The target is the XRE-family plasmid maintenance system antidote protein from Paludibacter propionicigenes.

Target sequence: METFANNIIPFSPTHSGEILRDEIEFINISQRKLATQMGVSYTALNEILNLKRSVSVEFALRVEAVLGLEAEMLMNMQSRYNIQIARTDKTSMQQINRIDSVI

Starting minibinder sequence: SREEARRLIARAFMLANYRVAANGKDLDLAREELEKLIEMAKEAGLDEIAERLEKAQEKLSSEELVDFFEYLASQQGMSAEEKLEKFFELVDEA

The two are predicted to dock like this:
């Protein structure tokens, strides 16, 4: 896989808000209108779209209801993103790396 | 229209990238998503797109397919159409 390894390093985690940004662009809906349709605050939607807040289960279910995007897909992607970001946080990992395994 | 059909296929492709990225190294899912896209392209009369997707199906291992989908899902600011065209470029270079 020499060409593959040289040209593609495929581990860049994706925040679930990026899916929503792409979908908003596709259907051409404003953030305010989408927030109203979902029954959430504009601030909550905006922070998720700017990758500043994690998608919660309730938020994901509201997205599914309004846009048809699977809530499980959104939650899986958000969880993978959160773990990946946490693993690259030097301060948090220094504390965690000091923990001894009980097995 | 033909342009609308192309736009819808590109969106479906983009969503397939996200589904595969969200589910880890699920090799069967990646193959299933690619097969669905081929069928969609054929039903829409987009024969050239269908042929390029079939080429990808024949040329790429399932592991390569997952890696390409994950890479494309991670590309910020790339439109659905740009993701699809980038995929075809990656397949040609593979």
């Amino acid at each position: 896989m020499e060409t593959f390894a040289n040209n593609i390093i495929p581990f860049s985690p994706t925040h679930s808000g990026e899916i929503l940004r792409d979908e908003i662009e596709f259907i051409n809906i404003s953030q305010r209108k989408l927030a109203t349709q979902m029954g959430v605050s504009y601030t909550a939607l905006n922070e998720i779209l700017n990758l500043k807040r994690s998608v919660s289960v309730e938020f994901a279910l509201r997205v599914e209801a309004v846009l048809g995007l699977e809530a499980e897909m959104l939650m899986n992607m958000q969880s993978r993103y959160n773990i990946q970001i946490a693993r690259t946080d030097k301060t948090s990992m220094q504390q965690i790396n000091r923990i001894d395994s009980v097995i | 229209s033909r342009e609308e059909a192309r736009r819808l296929i590109a969106r479906a492709f983009m969503l397939a990238n996200y589904r595969v990225a969200a589910n880890g190294k699920d090799l069967d899912l990646a193959r299933e998503e690619l097969e669905k896209l081929i069928e969609m392209a054929k039903e829409a009369g987009l024969d050239e797109i269908a042929e390029r997707l079939e080429k990808a199906q024949e040329k790429l291992s399932s592991e390569e397919l997952v890696d390409f989908f994950e890479y494309l899902a991670s590309q910020q600011g790339m439109s659905a159409e740009e993701k699809l065209e980038k995929f075809f470029e990656l397949v040609d270079e593979a």

All structures and changes in binding described here are computed predictions, not measurements.

## Design 1

Q: What do R6E and M14R do in the binder's first helix? R6 has no lasting target contact, while M14 rests against target D22.

A: Predicted binding is much stronger, and this becomes the running best. R14 still lies against D22 but adds a salt bridge to it and a hydrogen bond to its backbone. Binder A21 and Y71 also gain packing on target M77 and F11, respectively. Since E6 stays off the target, the new charge pair is the likelier cause.

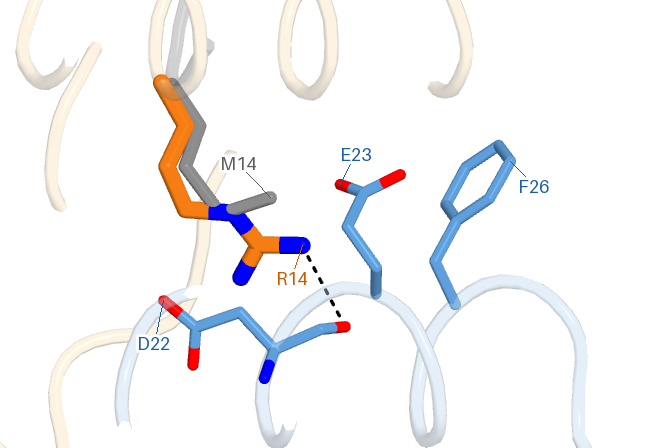
M14R beside target D22, E23 and F26, with the old side chain gray, the new one orange and target residues blue. Here and below, any dashes link polar atoms that lie close in one sampled model; the description keeps to bonds found in a majority of the models.

## Design 2

Q: Binder A22 sits against target M73 and M77, and N23 only grazes target N76. How do A22N and N23F fare?

A: The pair is predicted to weaken binding greatly. N22 keeps M77 and makes a backbone hydrogen bond with N76, while F23 meets target E72 and M73. The packing just gained by binder A21 and Y71 disappears. A larger, polar residue may fit the methionine patch poorly, though F23 could share the blame.

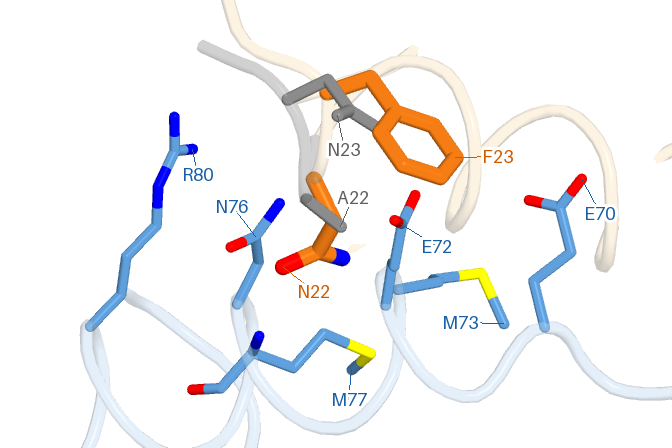
A22N and N23F near target E72, M73, N76 and M77.

## Design 3

Q: What follows from Y71N and E93D? Binder Y71, in helix 4, leans on target F11; E93, in helix 5, has no stable contact.

A: Predicted binding is essentially unchanged. N71 only brushes target I9 and F11, and D93 brushes target N7. The aromatic contact appears dispensable.

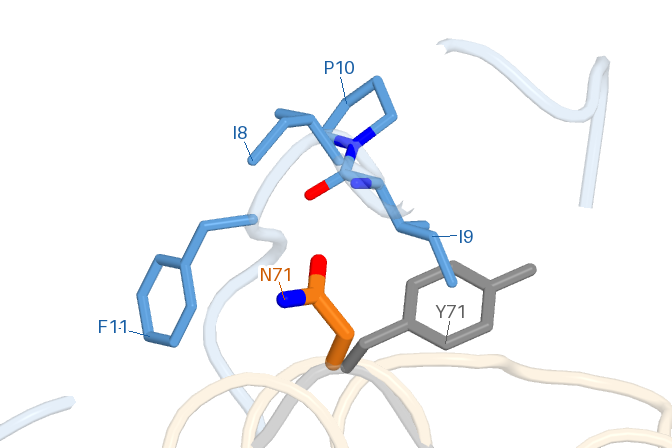
Y71N with target I8, I9, P10 and F11.

## Design 4

Q: Binder R7 lies on target F26 and hydrogen-bonds to its backbone, and A22 contacts target M73 and M77. What about R7K with A22G?

A: These edits are expected to reduce affinity. K7 hardly reaches F26, G22 only skims target N76, M77 and R80, and binder Y18 trades M77 for M73. Lysine lacks arginine's broad hydrogen-bonding head, while glycine removes a methyl group and tends to loosen helices. Either could matter.

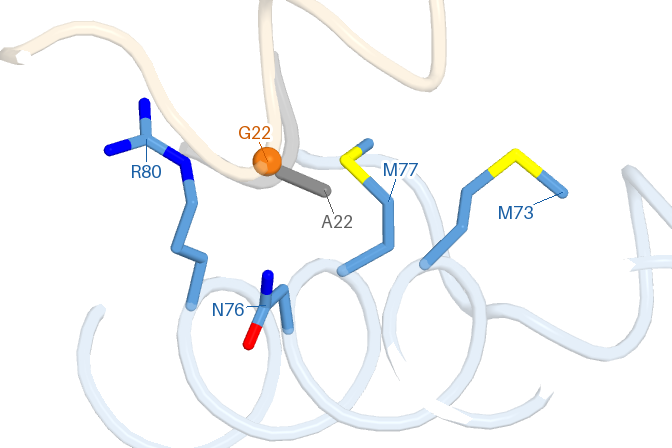
A22G near target M73, N76, M77 and R80.

## Design 5

Q: Binder Q76, in the loop after helix 4, touches and hydrogen-bonds to target E18, while E93 has no lasting contact. What do Q76H and E93A bring?

A: They are predicted to strengthen binding, giving a new running best. H76 lies against both target T14 and E18 and hydrogen-bonds to T14. A93 stays clear of the target, so the gain probably comes from a ring that supplies packing and a polar bond together.

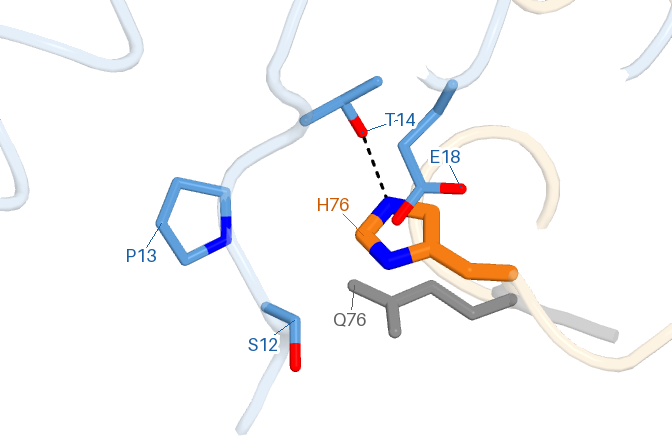
Q76H with target S12, P13, T14 and E18.

## Design 6

Q: In binder helix 4, F68 contacts target F4 and S74 contacts target F11. What is the effect of F68Y and S74A?

A: Expected affinity stays about level. Y68 preserves the aromatic contact, A74 touches the target only lightly, and binder A73 loses its backbone hydrogen bond to target T14. Neither that bond nor the serine hydroxyl seems essential.

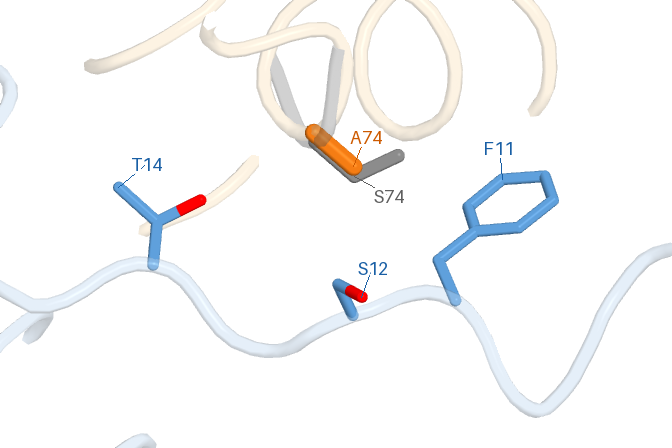
S74A beside target F11, S12 and T14.

## Design 7

Q: What happens with L15R and L90R, given that binder L15 rests on target E23 and L90 on target F4?

A: Predicted binding hardly moves. R15 forms a salt bridge with E23, hydrogen-bonds to the backbone of target L67 and touches target L69; binder R14 gains a salt bridge to target E25. However, R90 leaves F4, and binder R19 and N23 lose contacts with target M73 and N76. Gains and losses may cancel.

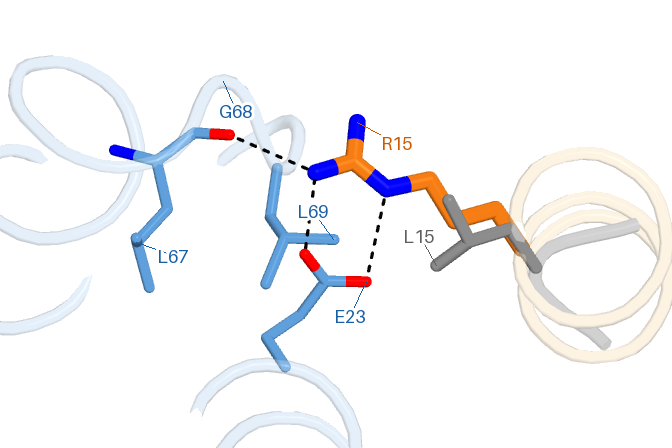
L15R with target E23, L67, G68 and L69.

## Design 8

Q: Binder R11 forms a salt bridge with target E23 and lies on F26, while A22 meets target M73 and M77. How does R11P with A22L turn out?

A: Predicted binding is far weaker. The complex cannot be placed reliably, so there are no new contacts to interpret. Proline may disrupt helix 1, and leucine may crowd the methionines.

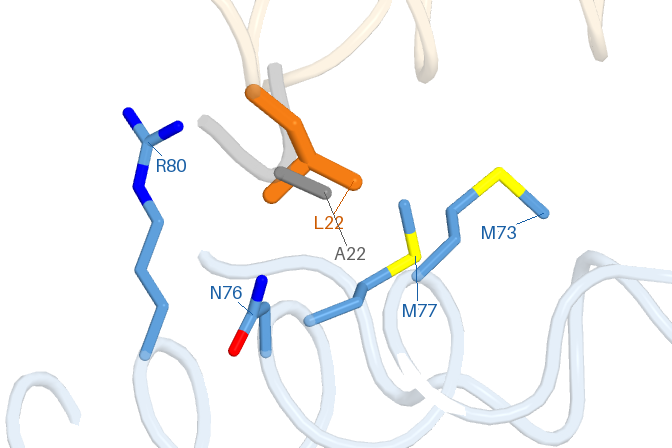
A22L near target M73, N76, M77 and R80.

## Design 9

Q: Binder L8 touches target F26, and L90 touches target F4. What comes of L8R and L90M?

A: There is little change in predicted binding. R8 merely grazes F26, M90 keeps the F4 contact, and binder R14 adds a salt bridge to target E25. Neither leucine appears critical.

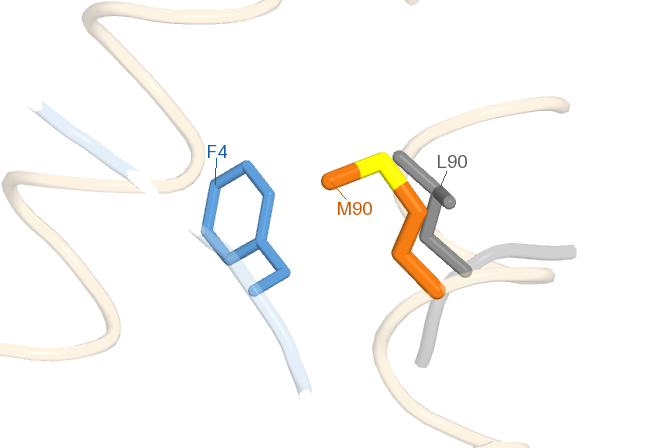
L90M beside target F4.

## Design 10

Q: What do H76P and E81K do? Binder H76 contacts target T14 and E18, with a hydrogen bond to T14; E81, in helix 5, has no stable contact.

A: The edits are predicted to weaken binding. P76 loses T14 and scarcely touches E18, while K81 remains off the target. The likely cost is histidine's packing and hydrogen bond, which proline does not replace.

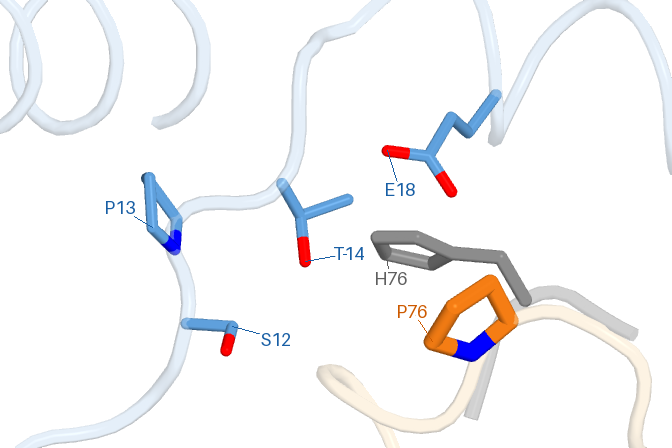
H76P with target S12, P13, T14 and E18.

## Design 11

Q: Binder L15 lies on target E23. Y18 nestles among target T14, I19, D22 and M77 and hydrogen-bonds to D22. How do L15A and Y18W fare?

A: Expected affinity falls. A15 loses contact, and W18 keeps I19 and D22 but exchanges T14 and M77 for E23 and M73, without the hydrogen bond. Binder R14's salt bridge moves from D22 to E23, and binder R19 and N23 lose contacts. The bulkier ring may unsettle this region, though trimming L15 could contribute.

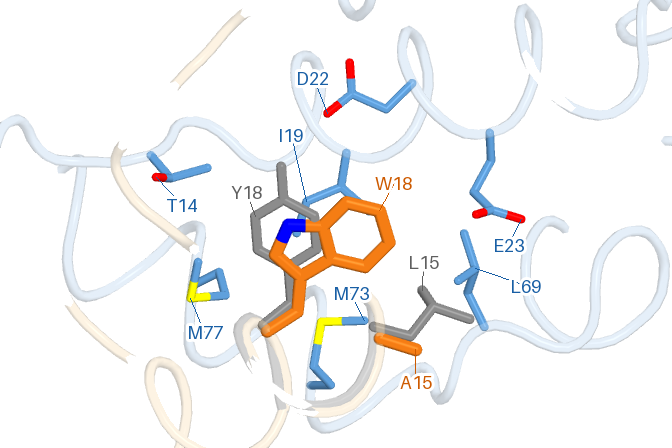
Y18W and L15A near target T14, I19, D22, E23, M73 and M77.

## Design 12

Q: In binder helix 4, E70 brushes target F11 and R80, and S74 rests on F11. What about E70D and S74L?

A: Together they are expected to reduce affinity sharply. Yet D70 gains packing on F11 and a salt bridge with R80, and L74 contacts F11 and target P13. These contacts do not explain the drop. Position 74 may need a small residue, or aspartate may destabilize the helix.

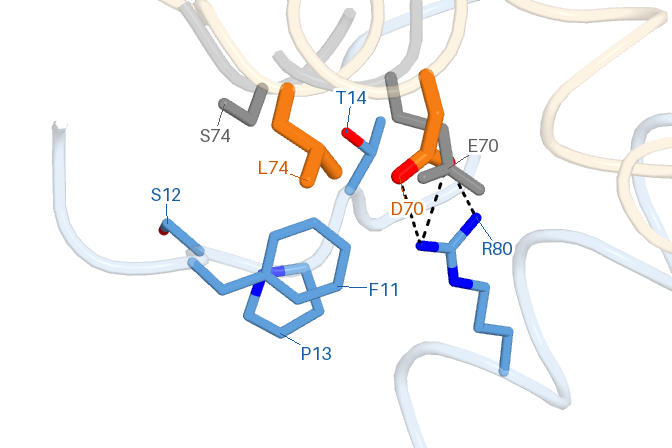
S74L and E70D with target F11, S12, P13, T14 and R80.

## Design 13

Q: Binder Y71 now lies on target F4, while H76 touches target T14 and E18 and hydrogen-bonds to T14. What follows from Y71W and H76L?

A: Predicted binding is weaker. W71 moves to target I9, and L76 retains only E18. Losing T14 is a plausible cause, as with proline, but the tryptophan's effect cannot be separated out.

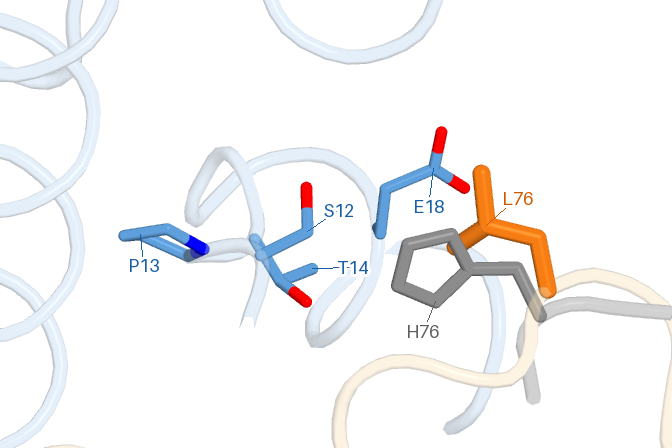
H76L with target S12, P13, T14 and E18.

## Design 14

Q: What results from L15A with A73L? Binder L15 contacts target E23, and the backbone of A73, in helix 4, hydrogen-bonds to target T14.

A: The pair is predicted to weaken binding substantially. A15 loses contact, and L73 presses on T14 in place of the hydrogen bond. Binder R7 and R14 lose their bonds to the target backbone, R19 loses its salt bridge to target E70, and binder K25 nears the like-charged target R80. Added bulk at 73 may shift the whole binder, although L15A may also contribute.

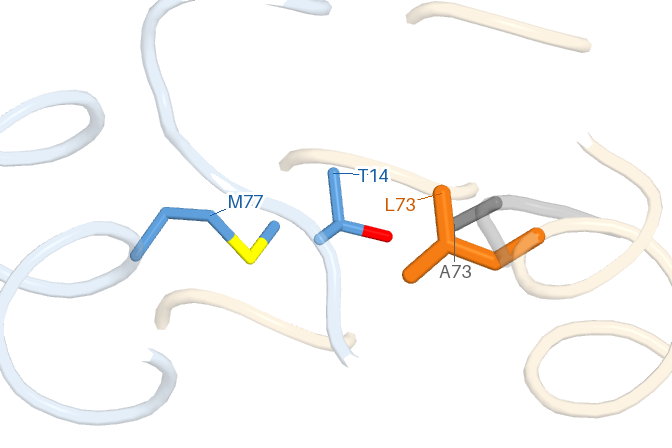
A73L beside target T14 and M77.

## Design 15

Q: Binder K25, in a loop, has no lasting contact, whereas H76 spans target T14 and E18. What do K25E and H76S do?

A: They are expected to reduce affinity. E25 stays off the target. S76 hydrogen-bonds to E18 but gives up the packing and the bond to T14, suggesting that polarity alone cannot replace histidine.

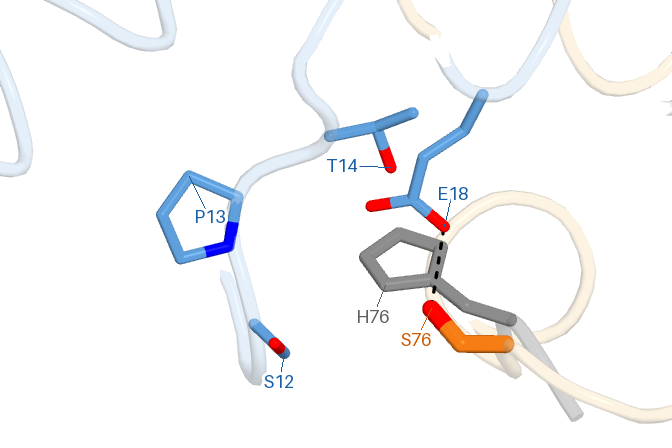
H76S with target S12, P13, T14 and E18.

## Design 16

Q: Binder F68 lies on target F4, and binder E70 grazes target F11 and R80. How do F68R and E70F turn out?

A: Predicted binding is much the same. R68 still contacts F4, and F70 finds no stable partner. Binder R14 gains a salt bridge to target E25, while N23 loses its bond to target N76. Position 68 apparently needs no aromatic ring.

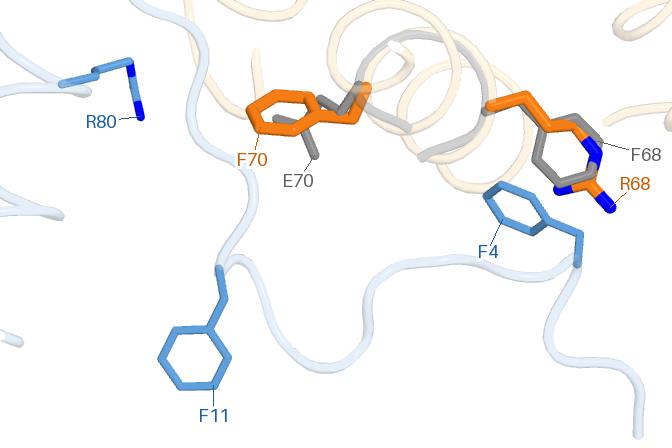
F68R and E70F near target F4, F11 and R80.

## Design 17

Q: What comes of R11Q and R14P? Binder R11 pairs with target E23 and touches F26; R14 holds target D22 through packing, a salt bridge and a bond to its backbone.

A: These edits are predicted to weaken binding. Q11 keeps only F26, P14 loses contact, and binder R7 and L15 lose their packing. Removing the salt bridges probably costs, and proline may also distort helix 1.

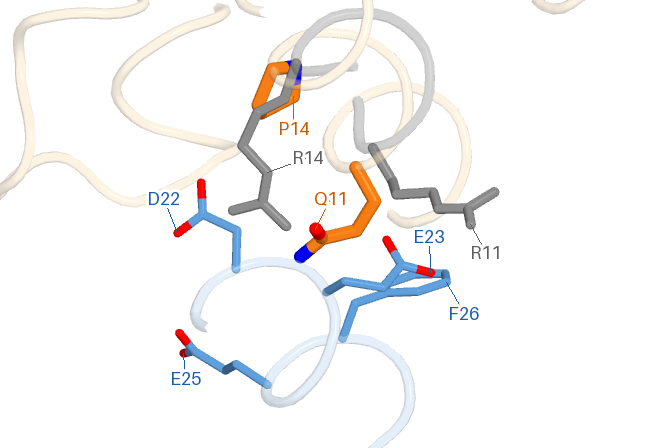
R11Q and R14P with target D22, E23, E25 and F26.

## Design 18

Q: Binder R14 forms a salt bridge with target D22, and binder E70 lightly touches target F11 and R80. What about R14E with E70F?

A: Predicted binding is weaker. E14 still touches D22, now with a like charge, and F70 rests on F11. Binder R11 adds packing, while L15 and N23 lose contacts. Since E70F was tolerated in design 16, repulsion replacing the salt bridge is the likelier cause.

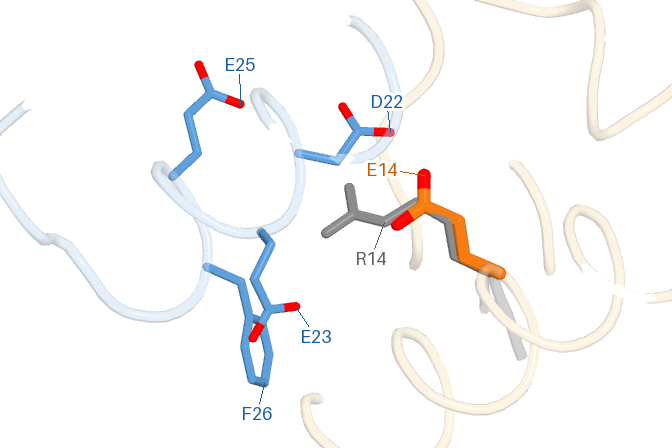
R14E with target D22, E23, E25 and F26.

## What the predictions favor

Design 5 is the best overall, carrying R6E, M14R, Q76H and E93A. Its interface is modelled with confidence, and its predicted binding is much stronger than the starting design's.

Final sequence: SREEAERLIARAFRLANYRVAANGKDLDLAREELEKLIEMAKEAGLDEIAERLEKAQEKLSSEELVDFFEYLASQHGMSAEEKLEKFFELVDAA

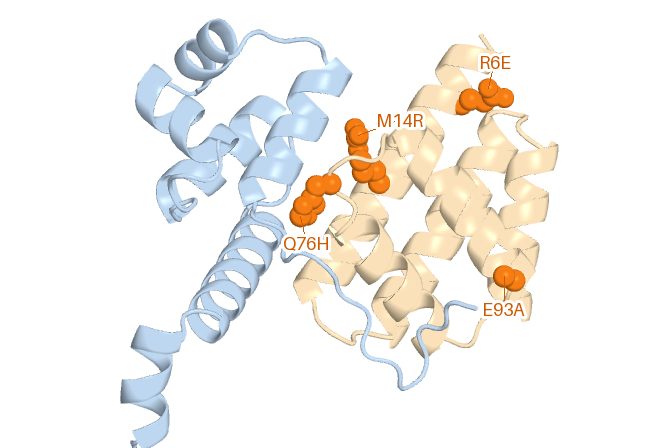
The final complex, with the target pale blue, the binder pale orange and side chains that differ from the start as orange spheres.

The predictions favor an intact binder helix 1 with arginines at 14, 11 and 7, facing target D22, E23 and F26, respectively. They also favor tyrosine at 18 to pack and hydrogen-bond with D22, and alanine at 22 against target M73 and M77. Farther along the binder, they favor small residues at 73 and 74 and histidine at 76, spanning target T14 and E18. Binder positions 8, 68 and 90 appear tolerant.

They disfavor a negative charge at 14, proline in helix 1, glycine at 22, and extra bulk at 18, 22, 73 or 74, even where it adds contacts. Because edits come in pairs, each single-position preference remains an inference.